# Mutating a nanobody against a Streptomyces CdiI domain protein

The binder covers a surface of helices and a connecting loop, where acidic side chains lie beside hydrophobic ones. The target is a CdiI immunity protein domain-containing protein from Streptomyces, and the binder is a 125-residue nanobody.

Target sequence: MPHLSSDESVRNFFECFLGVEFVDDIDKFRPNIVRRDKRKGDVVRDTPLARHVREALEYLLRERPVTAEQWGQLTHVFFYEEDRLYAYLQDLYDYFYADRKEPPVAPDPEAPPPEKFW

Starting nanobody: QVQLVESGGGLVQTGGSLRLSCAASGRTSSILAMGWFRQAPGKEREFVSSILWKYGATFYANSVKGRFTISRDNAKNTVYLQMNSLKAEDTAVYYCAARTRGGFNIDSPESYQYWGQGTQVTVSS

Predicted structure:
């Protein structure tokens, strides 16, 4: 488990995705969170999984307890800057729980680091 | 090591239902996900459905969404596939698979390290 595991909300977030390639499977994961209703459109499911993911994302976005370096070590998705990481996490929250229609866009693994790391 | 044993296959008419089971034994504490693949004669093995072990997130191939339901009983180390509204194109050998390592897409056969022997499902008109 990651060294962040003592924080229950962070641990729950990562455990919800255990065994899922984070970048490539987000659109396949979304149906676990949201169902389509003919009358109401997209509706967030009332399940322990959907509640755990929501609470963990809200905690992450509010408290920002994970650095971009720590995220890279855990996920192998490298944002380099914390503002980019948390912009991605906000897009993920919106894709699951608000109005975003497209999966969030992760960094290109082939892109060079941002200029400020020179 | 993990051993997987499927059961529940058989012959059924179009529109019918079957329930597949897959029991895992051995080093089952290492299981991250279990799922089902199928292979029709002359075709490549294709993803059907999978379920993450701890929190139960589910994944389905587009061809089976709304008709098939995957579930699990973690105490029995068993995964189930409820197949409803069966069609002739569902005819295949169904394989249970277990994933014990991350790093690949959930719907790729390469993501699964252990496989059962397969159980035949035949849907006749």
């Amino acid at each position: 488990m990651p060294h962040l595991s003592s924080d229950e909300s962070v641990r729950n977030f990562f455990e919800c995705f255990l065994g899922v390639e984070f970048v490539d499977d987000i659109d396949k994961f979304r149906p676990n969170i949201v169902r389509r209703d003919k009358r109401k459109g997209d509706v967030v499911r009332d399940t322990p999984l959907a509640r755990h993911v929501r609470e963990a994302l809200e905690y992450l976005l509010r408290e920002r307890p994970v650095t971009a370096e720590q995220w890279g070590q855990l996920t192998h998705v490298f944002f380099y800057e914390e503002d980019r990481l948390y912009a991605y996490l906000q897009d993920l929250y919106d894709y699951f729980y608000a109005d975003r229609k497209e999966p969030p866009v992760a960094p290109d693994p082939e892109a060079p680091p941002p200029e400020k790391f020179w | 090591q993990v051993q997987l044993v499927e059961s529940g296959g058989g012959l059924v008419q179009t529109g019918g239902s079957l329930r597949l089971s897959c029991a895992a034994s051995g080093r089952t504490s290492s299981i991250l996900a279990m799922g089902w693949f199928r292979q029709a004669p002359g075709k490549e093995r294709e993803f059907v459905s999978s379920i993450l072990w701890k929190y139960g997130a589910t994944f389905y191939a587009n061809s089976v969404k709304g008709r098939f339901t995957i579930s699990r009983d973690n105490a029995k180390n068993t995964v189930y596939l409820q197949m409803n509204s069966l069609k002739a194109e569902d005819t295949a050998v169904y394989y249970c698979a277990a994933r014990t390592r991350g790093g690949f897409n959930i719907d790729s056969p390469e993501s699964y390290q252990y496989w059962g022997q397969g159980t035949q499902v035949t849907v006749s008109s």

All structures and outcomes here reflect how a computer model sees the interface, and none is a laboratory measurement. Numbering runs sequentially along each chain, without an antibody scheme. Each mutant is made from and compared with the baseline, the best nanobody so far.

## Mutant 1: F59Y

Problem: The binder's Phe59, in CDR2, rests against target Val20, Lys28 and Phe29. What does adding a hydroxyl do?

Solution: Predicted affinity is far lower, and the model cannot place the mutant reliably. The site may lack room or a partner for a polar ring tip.

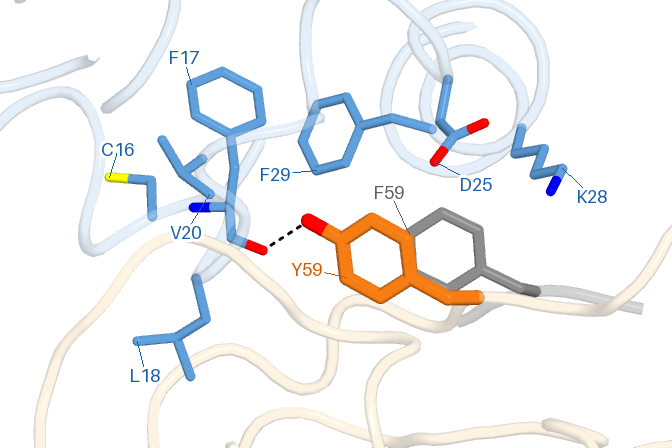
F59Y is shown with the old side chain gray, the new one orange and target residues blue, including Val20, Lys28 and Phe29. In every panel, a dashed line is a polar contact in that particular model; the text goes by what most predictions agree on, which may be fewer bonds.

## Mutant 2: R99V

Problem: The binder's Arg99, in CDR3, touches target Gly19 and hydrogen-bonds to its backbone. How does valine compare?

Solution: It ranks far worse, with no dependable binding mode. Valine's short side chain cannot donate a hydrogen bond, which probably matters here.

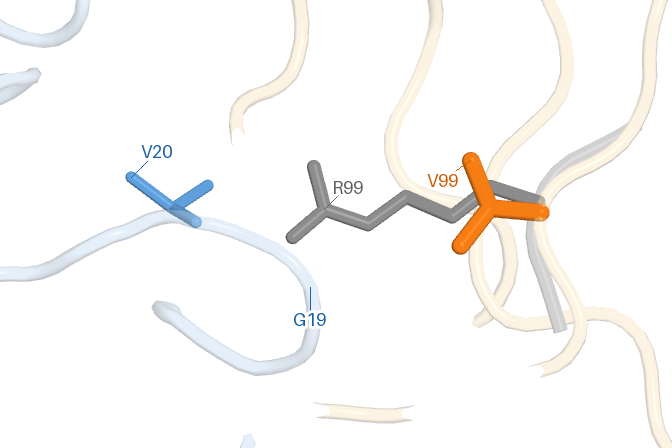
R99V is overlaid on the baseline pose beside target Gly19 and Val20.

## Mutant 3: R99H

Problem: What if histidine replaces the binder's Arg99 opposite target Gly19?

Solution: This too is expected to reduce affinity sharply, and the pose is uncertain. Histidine can donate a hydrogen bond, but likely lacks arginine's reach and steady positive charge.

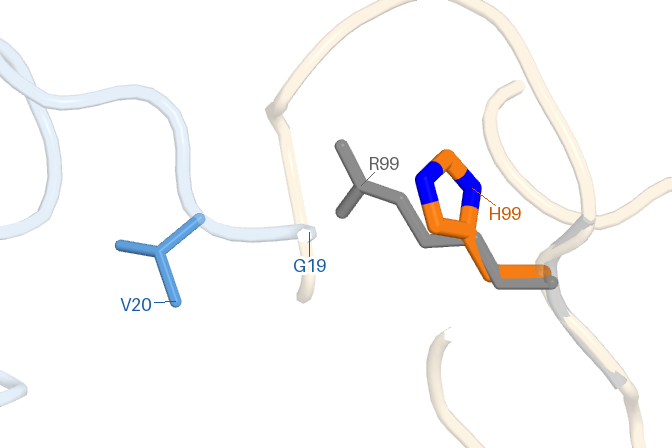
R99H is overlaid on the baseline pose near target Gly19 and Val20.

## Mutant 4: A57T

Problem: The binder's Ala57, in CDR2, sits against target Phe29 and Asn32 in a helix. How does threonine fare?

Solution: The mutant ranks far worse and has no trustworthy pose. A branched side chain may crowd a spot that fits a methyl group.

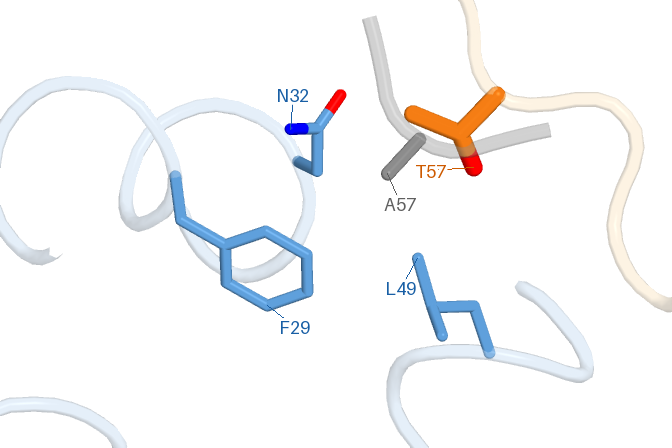
A57T appears with target Phe29, Asn32 and Leu49.

## Mutant 5: I106N

Problem: The binder's Ile106, in CDR3, leans on target Asp25 and makes a backbone hydrogen bond to it. What follows from a change to asparagine?

Solution: Predicted affinity is much lower, with no convincing complex. Asparagine retains the backbone groups, so isoleucine's shape and hydrophobicity probably help position the loop.

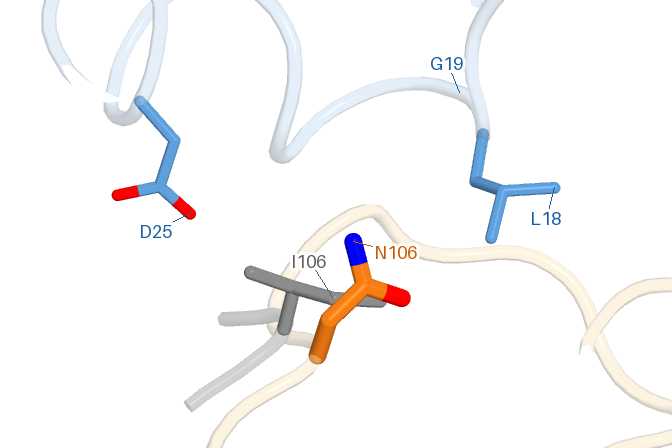
I106N appears with target Leu18, Gly19 and Asp25.

## Mutant 6: L52K and G103F

Problem: The binder's Leu52, in CDR2, contacts target Val20, while its Gly103, in CDR3, grazes target Glu21. What do lysine and phenylalanine do here?

Solution: The pair ranks far worse, and its placement is unreliable. A charge against valine or added bulk in CDR3 could each be responsible.

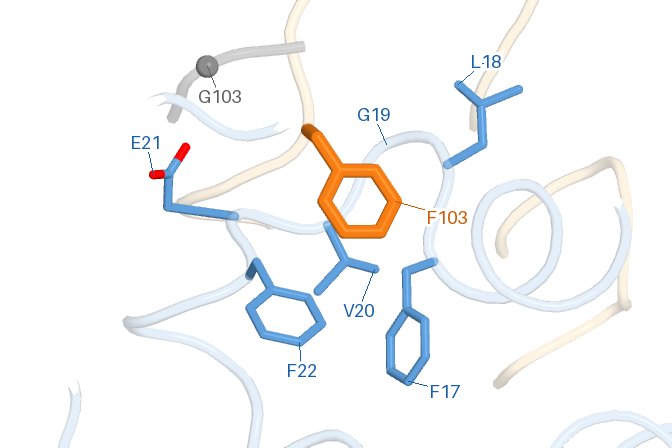
G103F is overlaid on the baseline pose near target Gly19, Val20 and Glu21.

## Mutant 7: F59W and N105Y

Problem: The binder's Phe59 meets target Val20, Lys28 and Phe29, and its Asn105, in CDR3, brushes target Glu21, Asp24 and Asp25. How do larger side chains fare?

Solution: They are expected to reduce affinity greatly, and no firm pose emerges. Crowding is plausible, but cannot be assigned to either mutation.

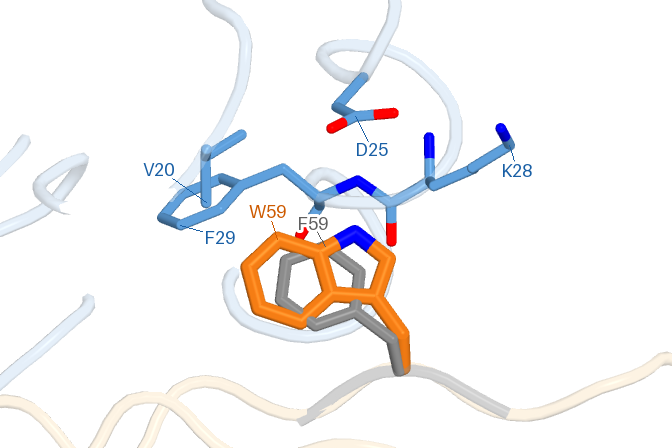
F59W is overlaid on the baseline pose among target Val20, Asp25, Lys28 and Phe29.

## Mutant 8: L32I and Y55F

Problem: The binder's Leu32, in CDR1, touches target Leu18. Its Tyr55, in CDR2, lies against target Glu15, Cys16 and His52 and hydrogen-bonds to target Asn12. What do these conservative swaps do?

Solution: Predicted affinity is higher, and this mutant becomes the baseline. Ile32 still touches Leu18, while Phe55 keeps the ring's contacts without the bond to Asn12. That bond appears dispensable, though the contacts do not explain the gain and neither mutation can take the credit alone.

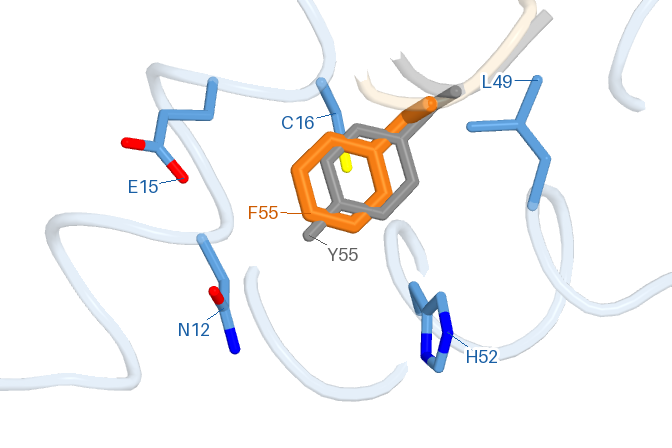
Y55F is shown among target Asn12, Glu15, Cys16 and His52.

## Mutant 9: L52A

Problem: In this baseline, the binder's Leu52 rests against target Phe17. What happens when it is trimmed to alanine?

Solution: The mutant ranks far worse, with no reliable pose. Alanine probably leaves a gap against the target's hydrophobic residues.

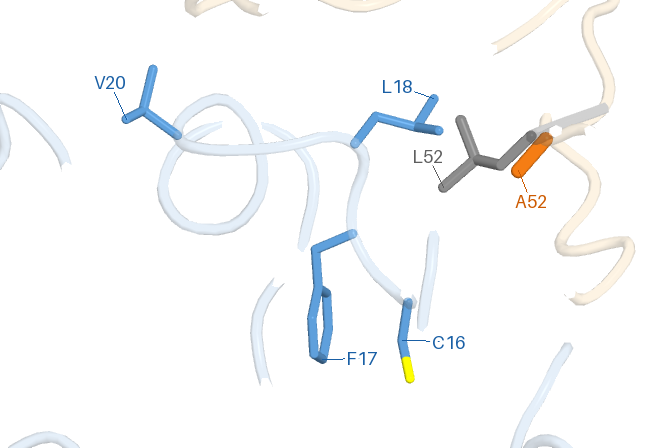
L52A appears with target Cys16, Phe17, Leu18 and Val20.

## Mutant 10: F55L and N105T

Problem: The binder's Phe55 contacts target Glu15, Cys16 and His52, and its Asn105 now rests on target Asp24. How do leucine and threonine compare?

Solution: Predicted affinity is lower. Leu55 meets target Asn12, Cys16 and Leu49, and Thr105 meets target Asp25. The binder also loses Ile32's contact with Leu18, Leu52's with Phe17, and Arg99's hydrogen bond to Gly19. These losses may explain the drop, but either mutation could cause them.

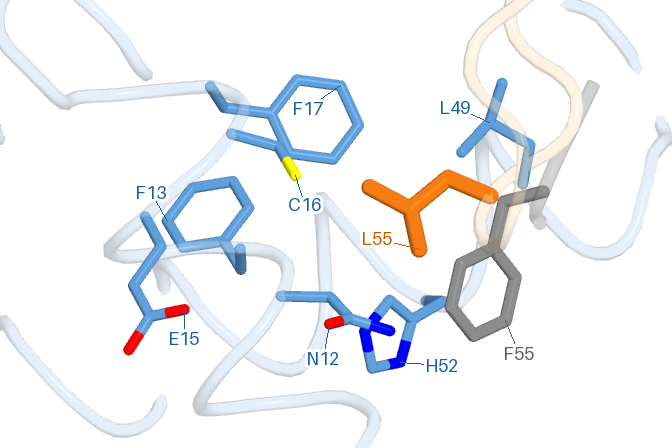
F55L is drawn with target Asn12, Glu15, Cys16, Leu49 and His52.

## Mutant 11: F59H and D107L

Problem: The binder's Phe59 lies against target Lys28 and Phe29. Its Asp107, in CDR3, forms a salt bridge with Lys28 but sits near the like-charged target Asp25. What do histidine and leucine change?

Solution: The mutant ranks far worse and cannot be placed with confidence. Leucine removes the salt bridge along with any repulsion, and histidine makes the ring more polar; either could be costly.

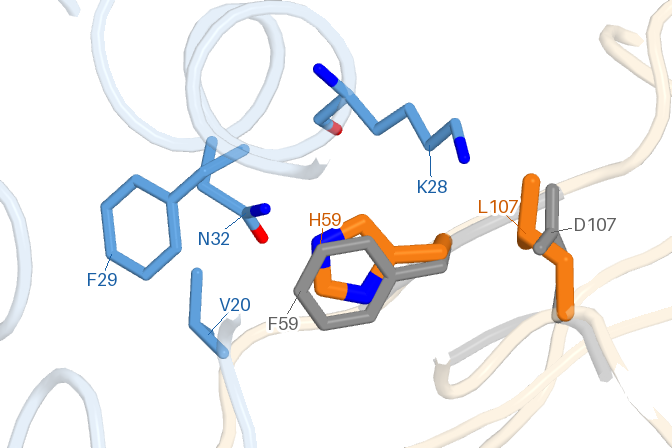
F59H and D107L are overlaid on the baseline pose near target Val20, Lys28, Phe29 and Asn32.

## Mutant 12: L52K and F104I

Problem: The binder's Leu52 contacts target Phe17, and its Phe104, in CDR3, only skims target Glu21. What is the effect of lysine and isoleucine?

Solution: Predicted affinity is far lower, and the pose is unresolved. Both mutants carrying Lys52 fare poorly, suggesting that charge is unwelcome there, although neither tests it alone.

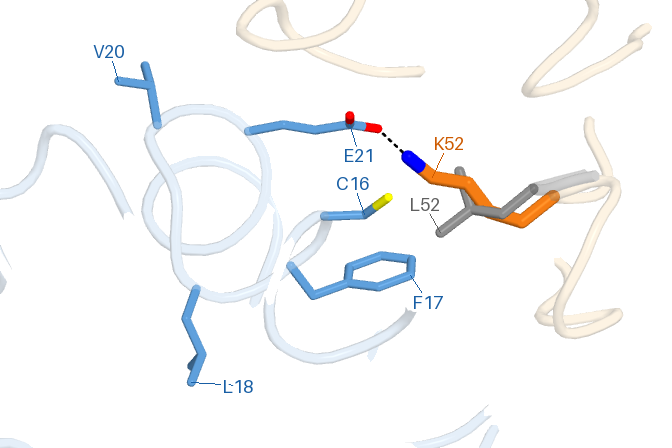
L52K is shown near target Phe17, Leu18, Val20 and Glu21.

## Mutant 13: F55V

Problem: The binder's Phe55 lies against target Glu15, Cys16 and His52. How does the much smaller valine fare?

Solution: It is expected to enhance affinity and is carried forward. Val55 contacts target Cys16 and Leu49, while the binder's Leu52 trades target Phe17 for Gly19. A compact hydrophobic group may fit this helical patch better and let CDR2 settle.

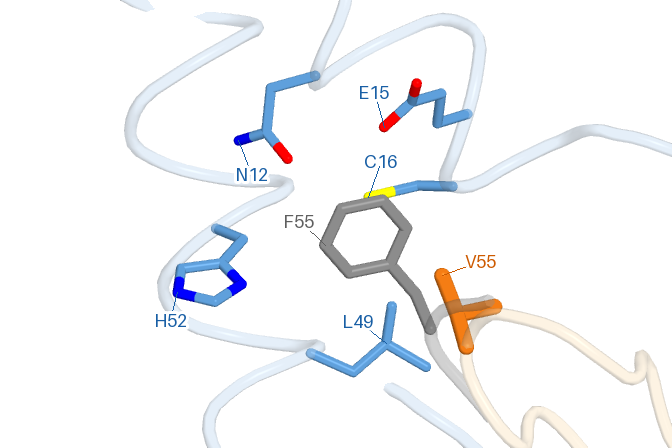
F55V is drawn with target Glu15, Cys16, Leu49 and His52.

## Mutant 14: N105S

Problem: The binder's Asn105 rests on target Asp24. What does serine do in its place?

Solution: The mutant ranks better and becomes the baseline. Ser105 keeps the Asp24 contact and adds hydrogen bonds to target Asp25 and Lys28, while the binder's Leu52 gains contact with target Val20. Serine's small size probably lets its hydroxyl, both a donor and an acceptor, fit between these opposite charges.

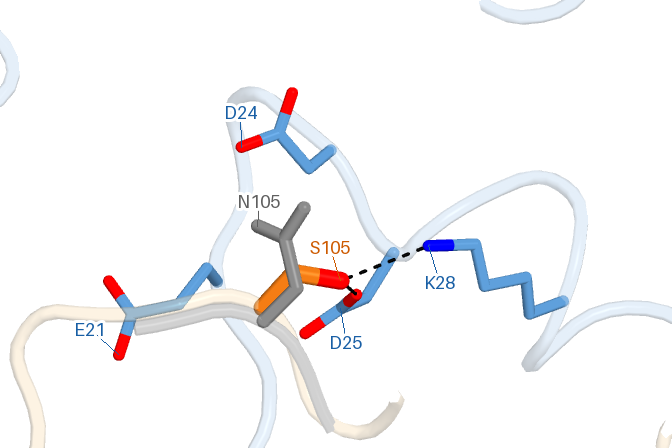
N105S appears with target Glu21, Asp24, Asp25 and Lys28.

## Mutant 15: V55I

Problem: The binder's Val55 touches target Cys16 and Leu49. What does one more carbon do?

Solution: Predicted affinity is lower. Ile55 keeps the same partners, but the binder's Leu52 loses target Val20. The extra bulk may nudge CDR2 out of its closest fit.

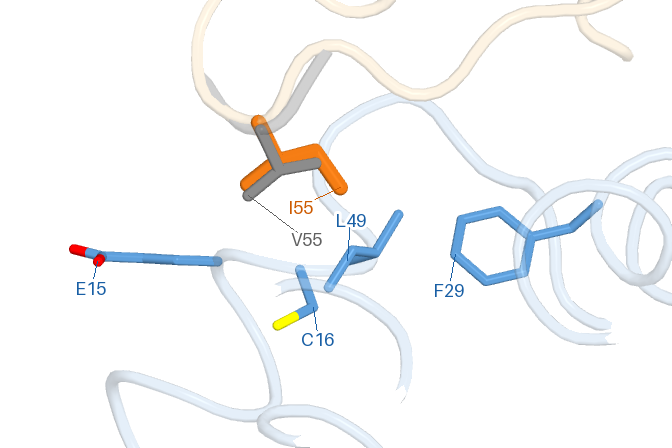
V55I is shown with target Glu15, Cys16, Phe29 and Leu49.

## Mutant 16: F59A and S105G

Problem: The binder's Phe59 contacts target Lys28 and Phe29. Its Ser105 touches target Asp24 and hydrogen-bonds to Asp25 and Lys28. What happens when both shrink?

Solution: The mutant ranks far worse, and its pose shifts. Ala59 retains only Phe29, and Gly105 just grazes Asp25. The binder's Ile32 leaves target Leu18, its Leu52 moves from target Gly19 and Val20 to Phe17 and Phe29, and its Lys54 meets target Asn12. Losing the ring and hydroxyl together probably loosens the hold on the helix bearing Lys28, but their shares cannot be separated.

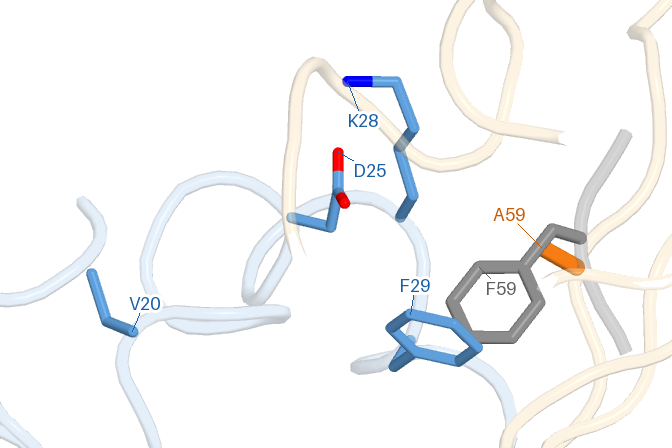
F59A is drawn with target Val20, Asp25, Lys28 and Phe29.

## What the predictions favor

The best design is mutant 14, which differs from the start by L32I, Y55V and N105S. It ranks far better than the starting nanobody, and its predicted interface is confident.

Final nanobody: QVQLVESGGGLVQTGGSLRLSCAASGRTSSIIAMGWFRQAPGKEREFVSSILWKVGATFYANSVKGRFTISRDNAKNTVYLQMNSLKAEDTAVYYCAARTRGGFSIDSPESYQYWGQGTQVTVSS

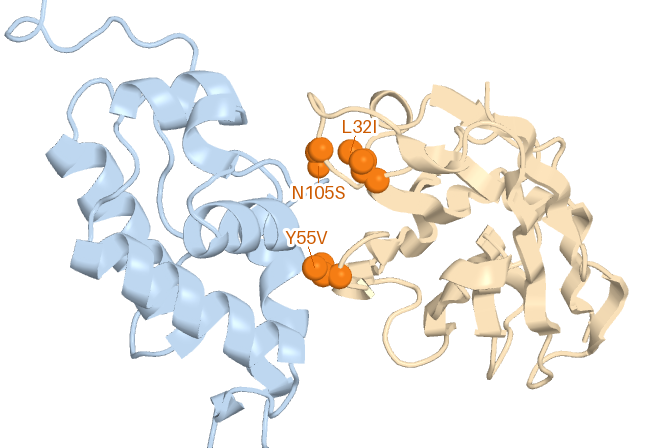
The final complex shows the target in pale blue, the binder in pale orange and the side chains that differ from the start as orange spheres.

In CDR2, the predictions favor closely sized hydrophobic side chains: Leu52 against target Gly19 and Val20, Val55 against Cys16 and Leu49, Ala57 against Phe29 and Asn32, and Phe59 against Lys28 and Phe29. The binder's Thr58, never varied, hydrogen-bonds to target Asn32. In CDR1, Ile32 covers target Leu18 and Gly19, though its own benefit is untested.

CDR3 supplies most of the polar pairing. The predictions favor long, cationic Arg99, bonded to the target's Gly19 backbone and salt-bridged to Glu21, and small, polar Ser105, bonded to target Asp25 and Lys28. Hydrophobic Ile106 holds against target Asp25. The binder's Gly103 backbone bonds to target Glu21 and its Asp107 pairs with target Lys28, but these positions are changed only in double mutants.

On the binder, the predictions advise against shortening Arg99, trimming Leu52, enlarging Val55 or Ala57, adding a hydroxyl to Phe59 and making position 106 polar. Lysine at 52, other replacements at 59, bulk at 103 or 105 and loss of the charge at 107 also look unfavorable, on the weaker evidence of paired mutations.